A nanobody against the immunity protein Imm6

The surface that this nanobody covers on Imm6, an immunity protein from Actinomycetes, takes in a helix with exposed hydrophobic side chains, the acidic loop that follows it, and neighboring strands and turns bearing aromatic and charged groups. All structures and changes in binding described here are computed, and none is measured.

The target sequence is MSYDLAVWEGSKPADDVIAGEVLTQLYDRYIDTEEEFPPSPRIAEYVAGLLARWVDLTEDEEDTSPWSTGPLIGEASGPFIYFPMRYSMAEEASAYAADLAASMGLVCYDPQARLLRP

The starting nanobody is DVQLVESGGGLVQPGGSLRLSCVASGFTVKSHIMGWVRQAPGKGLEWVSDIRPKGNTHYADSVKGRFAISRDNAKNTLYLQMNRLKPEDTAVYYCARHSFLVRVFGTLDGAIAGQGTQVTVSS

Co-folded model of the target and the binder:
């Protein structure tokens, strides 16, 4: 089991249904593709903020990080990141990730709940 | 015609290894997110692993460190190397071309999947 979040640059979608449609488009464009898109500066800054709270999996010798893949920046593509976290740690980690996205003016969508956050 | 055909399942003792194969036709494996999903007897579907077009791999916590997903793009084939097998790994294993919905919800709705190959881990 994995708890995933999507975070992206751009205007906040009008509602949760439209947000889910935007997620599908961005996932197809930036993740489900052979084309290389370097992470944007804004998404790279976001990832650095995630790693400021908990270390990257590649540095997690004590098994304390909620990030379940590493390096976490590798999950980013262009203005978009879709990243997993350990289900057992997801309540706190997803709340932090969503709050950080909001503080940076980024869109955060929770595909488990099918909701924008916050 | 898009098709996925799994093979390599069988009966194995606990601690043993198997390698599953999945030959794709009608599309290029490298161009899509490809993965493995399993269904234990009397249970729902469980996402196991996937690989992105760019080569990033992901694993369910229950198999991390024991299973390795890979592909051979020249043969248009996806693999799952399964080591240190346990009785709880007993399931039908499906190869799938899938989206985030499989990983999040454990559903093959909207996915393309094969017929499955049986893996039985038993003394």
């Amino acid at each position: 089991m994995s708890y995933d979040l999507a975070v992206w640059e751009g205007s906040k979608p009008a509602d949760d249904v439209i947000a889910g449609e935007v997620l599908t488009q961005l996932y197809d464009r930036y993740i489900d593709t052979e084309e290389e898109f370097p992470p944007s500066p804004r998404i790279a800054e976001y990832v650095a903020g995630l790693l400021a709270r908990w270390v990257d999996l590649t540095e997690d010798e004590e098994d304390t990080s909620p990030w379940s893949t590493g390096p976490l920046i590798g999950e980013a593509s262009g203005p978009f990141i879709y990243f997993p976290m350990r289900y057992s740690m997801a309540e706190e980690a997803s709340a932090y990730a969503a709050d950080l996205a909001a503080s940076m003016g980024l869109v955060c969508y929770d595909p488990q709940a099918r909701l924008l956050r916050p | 015609d898009v098709q996925l055909v799994e093979s390599g399942g069988g009966l194995v003792q606990p601690g043993g290894s198997l390698r599953l194969s999945c030959v794709a036709s009608g599309f290029t494996v490298k161009s899509h997110i490809m993965g493995w999903v399993r269904q234990a007897p009397g249970k729902g579907l469980e996402w196991v692993s996937d690989i992105r077009p760019k080569g990033n791999t992901h694993y369910a916590d229950s198999v991390k460190g024991r299973f390795a997903i890979s592909r051979d793009n020249a043969k248009n084939t996806l693999y799952l190397q399964m080591n240190r097998l346990k009785p709880e790994d007993t399931a039908v294993y499906y190869c799938a071309r899938h989206s985030f919905l499989v990983r999040v919800f454990g559903t093959l709705d909207g996915a393309i999947a094969g017929q499955g190959t049986q893996v039985t881990v038993s003394s």

Numbering runs sequentially along each chain, without an antibody scheme. Every change is in the binder, and each design is compared with the parent, the best design so far.

S99T adds a methyl group to a serine that has no lasting contact with the target. The modeled complex suggests that binding is essentially unchanged. Threonine finds no steady partner either, although binder R52 now rests against target E75. The parent stays.

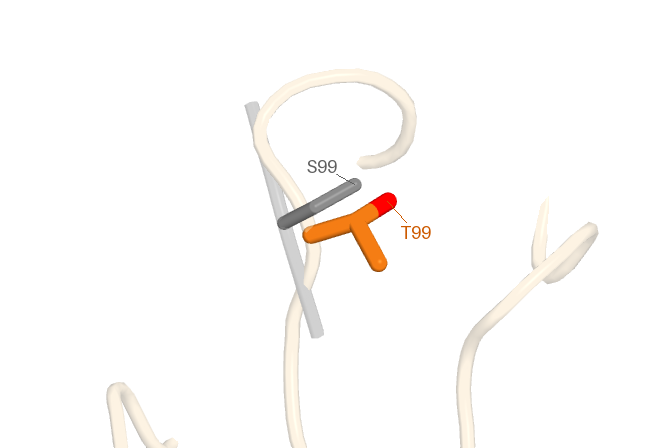
S99T is shown with no target residue near enough to draw; in close-ups the old side chain is gray, the new one orange and target residues blue. The close-ups each come from a single predicted structure, whose polar contacts are dashed; the discussion ignores those that don't recur across predictions.

K54E reverses the charge of a lysine that lies against target T33 and E36 and hydrogen-bonds to S77 and the backbones of Y30 and E35. The prediction is a large loss of binding. No reliable bound structure emerges, but a carboxylate would probably be repelled by this acidic loop. Lysine is kept.

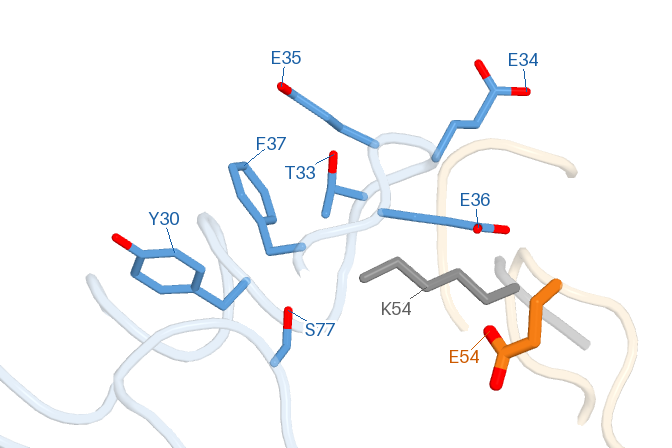
K54E is shown with target Y30, T33, E34, E35, E36 and S77.

P53L replaces a proline that sits against target D32, T33 and E34. Predicted binding strength falls sharply, and proline remains. The complex cannot be modeled with confidence; leucine may be too bulky here, or may alter the shape of the binder's loop.

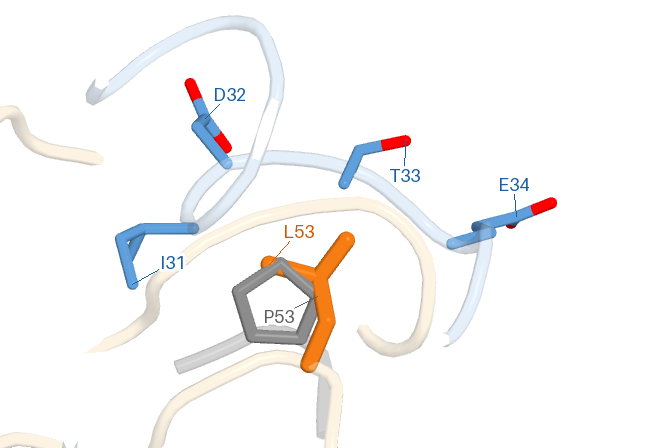
P53L is shown with target I31, D32, T33 and E34.

R52L+V104Y alters two sites. The arginine touches target I31, forms a salt bridge with E75 and bonds to the backbone of Y82, while the valine meets target D4, P111 and Q112. This design is predicted to bind about as strongly as the parent, which stays. Leucine only grazes target Y27 and I31, and binder I33 loses its backbone bond to target D32. Tyrosine keeps the valine's partners and adds packing and a hydrogen bond with target Y82, so a gain may offset a loss.

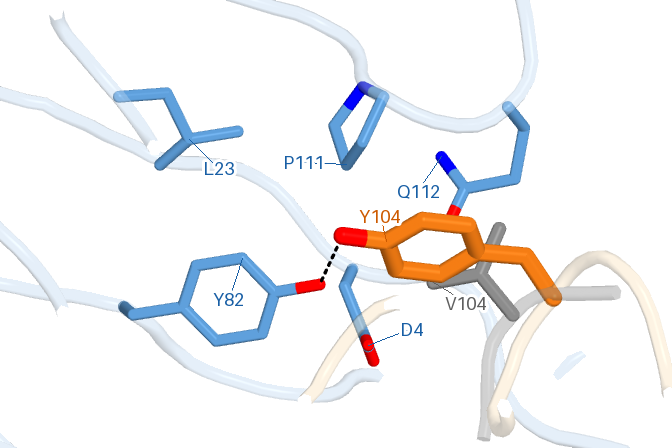
V104Y is shown with target D4, Y82, P111 and Q112.

R103D puts an acid in place of the arginine that forms a salt bridge with target D4. Computed affinity is far lower than the parent's. There is no dependable structure to inspect, but turning an ion pair into neighboring negative charges is a likely cause.

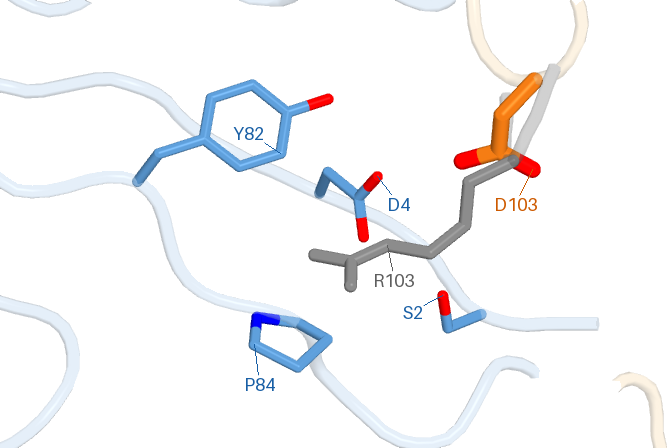
R103D is shown with target S2, D4, Y82 and P84.

N56T+R103N exchanges an asparagine that bonds to the backbone of target G74, and neutralizes the same arginine. Binding is expected to be much looser than the parent's. No trustworthy arrangement is found. Loss of the salt bridge could suffice, though the threonine may contribute.

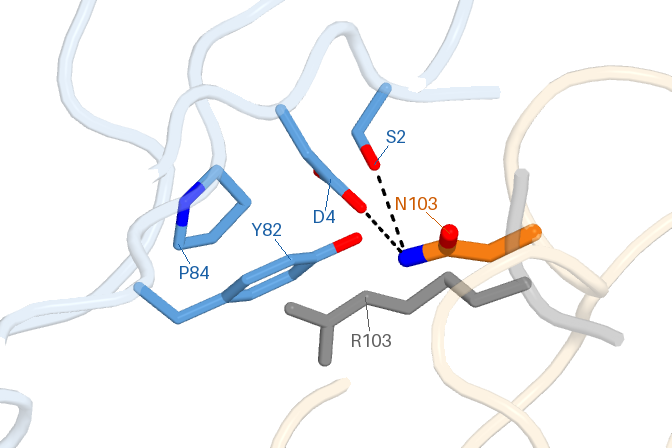
R103N is shown with target S2, D4, Y82 and P84.

R103F gives the partner of target D4 a large, uncharged ring. Modeling suggests that this greatly loosens binding, and the binder's placement is again uncertain. Bulk apparently cannot stand in for the positive charge, and arginine is retained.

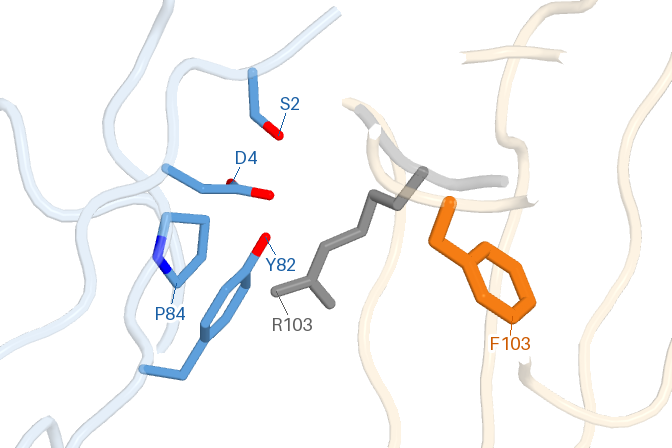
R103F is shown with target S2, D4, Y82 and P84.

P53A+F105Q shrinks the proline beside the target's acidic loop and replaces a phenylalanine lying against target Q112 and R114. The prediction is little effect on binding, and the parent stands. Alanine touches only target E34, while glutamine hydrogen-bonds to target R114 and the backbone of P111. A small residue may fit where leucine does not, although the new bonds could mask a cost.

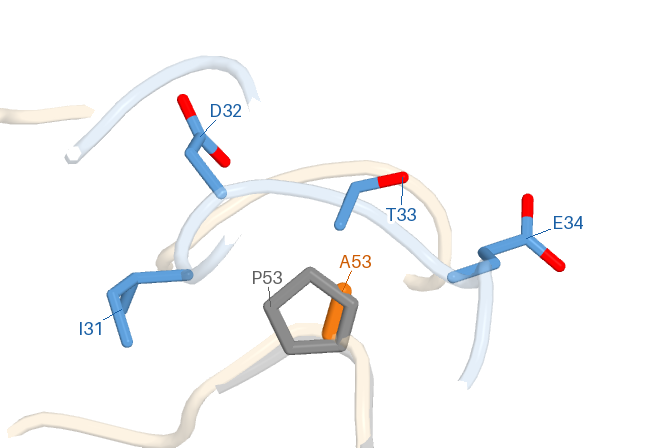
P53A is shown with target I31, D32, T33 and E34.

S31H enlarges a serine that hydrogen-bonds to target E34. Predicted binding strength declines, so serine stays. Histidine leans against the glutamate without bonding to it, which suggests that the small hydroxyl is better placed for this carboxylate.

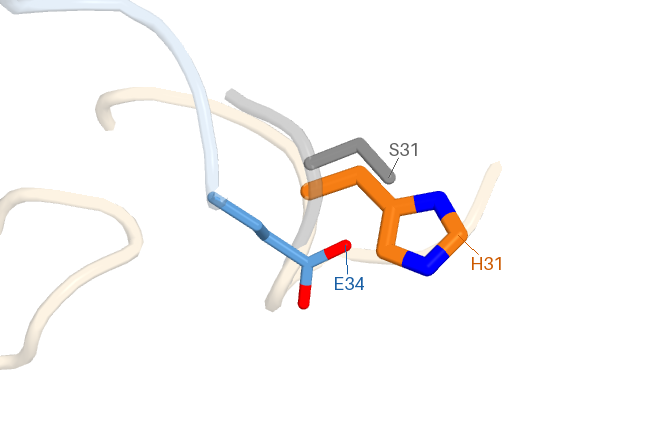
S31H is shown with target E34.

S99G removes the side chain of the serine that lacks a steady target partner. This design is predicted to bind more strongly and becomes the parent. Glycine merely brushes target Y27, so contacts do not explain the gain. It may let the binder's loop adopt a shape less accessible to serine or threonine.

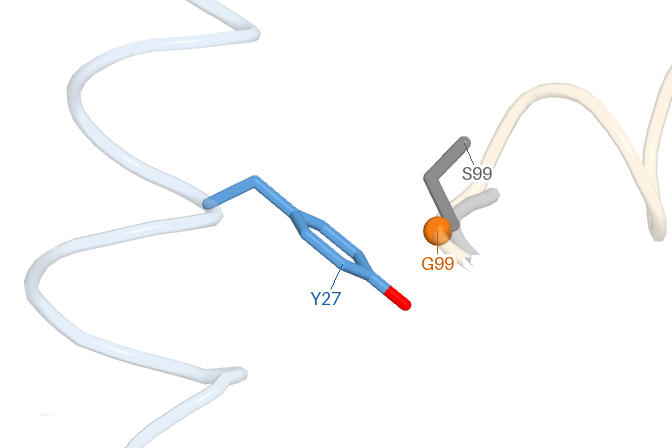
S99G is shown with target Y27.

I33V shortens an isoleucine that touches target Y27 and D32 and bonds to D32 through its own backbone. Computed affinity is higher, and the change is carried forward. Valine keeps those contacts while its neighbors shift. Binder R52 gains packing and a hydrogen bond at target E75, K54 trades target Y30 and T33 for a bond to the backbone of G74, and binder P53 leaves target D32. The smaller side chain may allow the binder to settle differently.

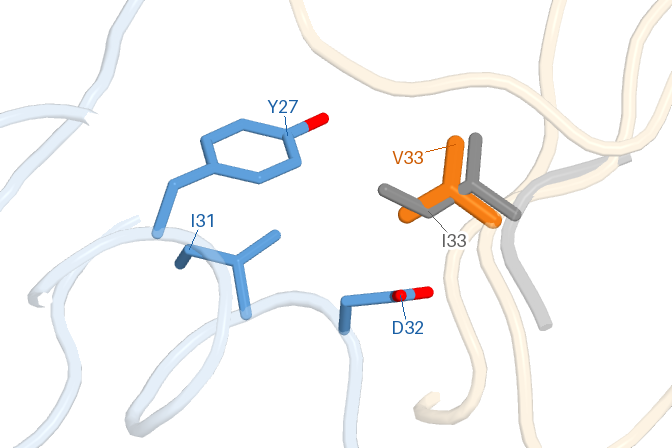
I33V is shown with target Y27, I31 and D32.

F100Y adds a hydroxyl to a ring nestled among target L23, T24, Y27, Y82 and P111. Binding is expected to be on a par with the parent, which is kept. Tyrosine preserves the packing and hydrogen-bonds to target T24, a bond that may only repay the cost of taking the hydroxyl out of water.

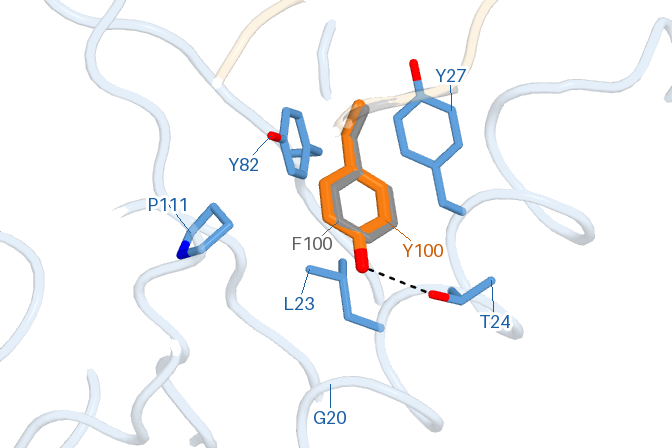
F100Y is shown with target L23, T24, Y27, Y82 and P111.

P53V+F100V puts valine in place of both that ring and the proline, which now touches only target T33. The modeled complex suggests much looser binding, and neither change is kept. Binder V53 meets target T33 and E34, but V100 reaches only target Y27 and Y82, and the bonds to target G74 disappear. An underfilled hydrophobic site is a plausible cause, though the loss of proline may also matter.

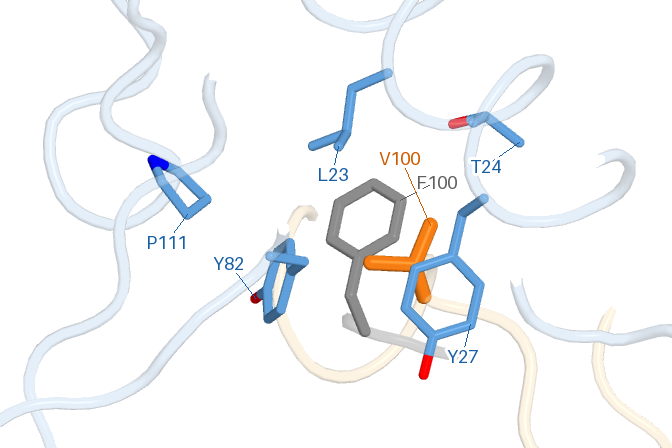
F100V is shown with target L23, T24, Y27, Y82 and P111.

N56Q+F100W lengthens the asparagine, here bonded to target E75 and the backbone of G74, and enlarges the ring in the hydrophobic site. The prediction is enhanced binding, and this design becomes the parent. Glutamine gives up target E75 but both bonds to and rests against G74. Tryptophan lies among target L23, Y27, Y82 and P111 and hydrogen-bonds to T24. Fuller packing may explain the gain, but neither change is tested alone.

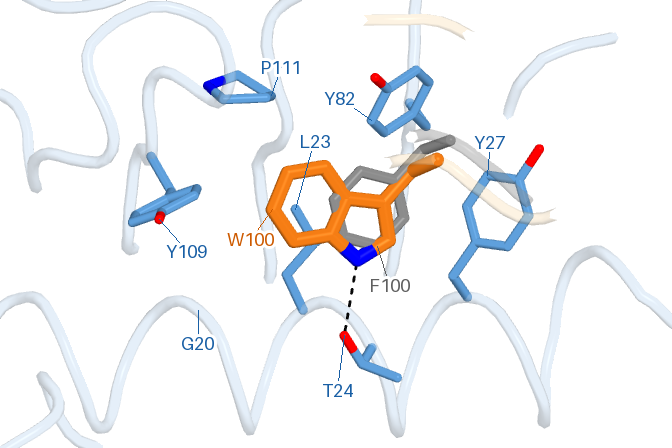
F100W is shown with target L23, T24, Y27, Y82, Y109 and P111.

Q56L+W100F removes the amide that bonds to target G74 and returns the ring beside target T24 to phenylalanine. Predicted binding strength drops, and the parent stays. Leucine touches target E75, and phenylalanine occupies its former site. Neither side chain can hydrogen-bond, which, along with the smaller ring, probably accounts for the loss.

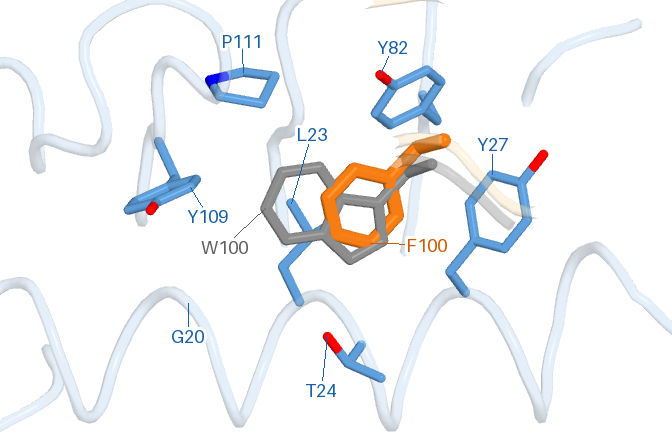
W100F is shown with target L23, T24, Y27, Y82, Y109 and P111.

R52Y+Q56H replaces the arginine that engages target I31, E75 and Y82, and the glutamine at target G74. This design is predicted to bind about as strongly as the parent and is not adopted. Histidine reproduces the glutamine's contacts, whereas tyrosine keeps only target I31. As with R52L, the salt bridge to target E75 appears dispensable, at least alongside another change.

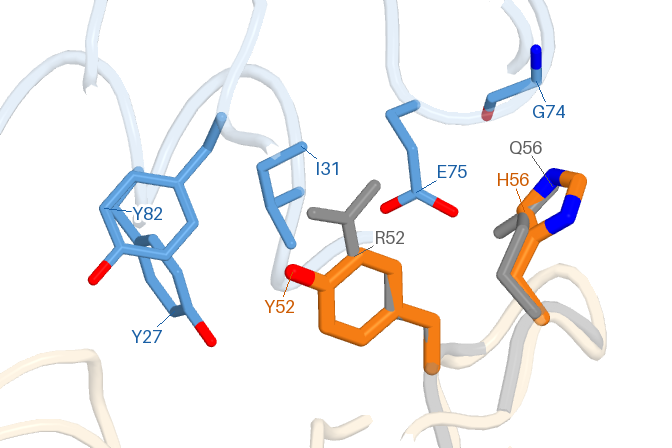
R52Y+Q56H is shown with target Y27, I31, G74, E75 and Y82.

The best design overall is I33V+N56Q+S99G+F100W, which has a confidently modeled interface and is predicted to bind far better than the start.

Its sequence is DVQLVESGGGLVQPGGSLRLSCVASGFTVKSHVMGWVRQAPGKGLEWVSDIRPKGQTHYADSVKGRFAISRDNAKNTLYLQMNRLKPEDTAVYYCARHGWLVRVFGTLDGAIAGQGTQVTVSS

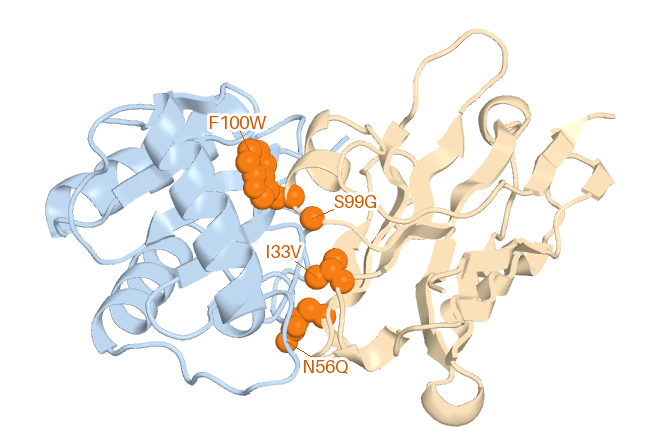
The whole final complex is shown with the target pale blue, the binder pale orange and the side chains that differ from the start as orange spheres.

The predictions favor a binder that answers the target's acids with lysine at position 54, arginine at 103 and a small hydrogen-bond donor at 31. They favor an aromatic ring at 100 for the site around target L23, Y27, Y82 and P111, best as tryptophan paired with glutamine at 56, which bonds to the backbone of target G74. Compact residues suit the supporting binder positions: valine at 33, proline at 53 and glycine at 99. Positions 52, 104 and 105 look more tolerant, though only paired changes support this. The predictions disfavor an acid at 54, loss of the positive charge at 103, leucine at 53 and histidine at 31, and, less certainly, a small side chain at 100 or a nonpolar one at 56.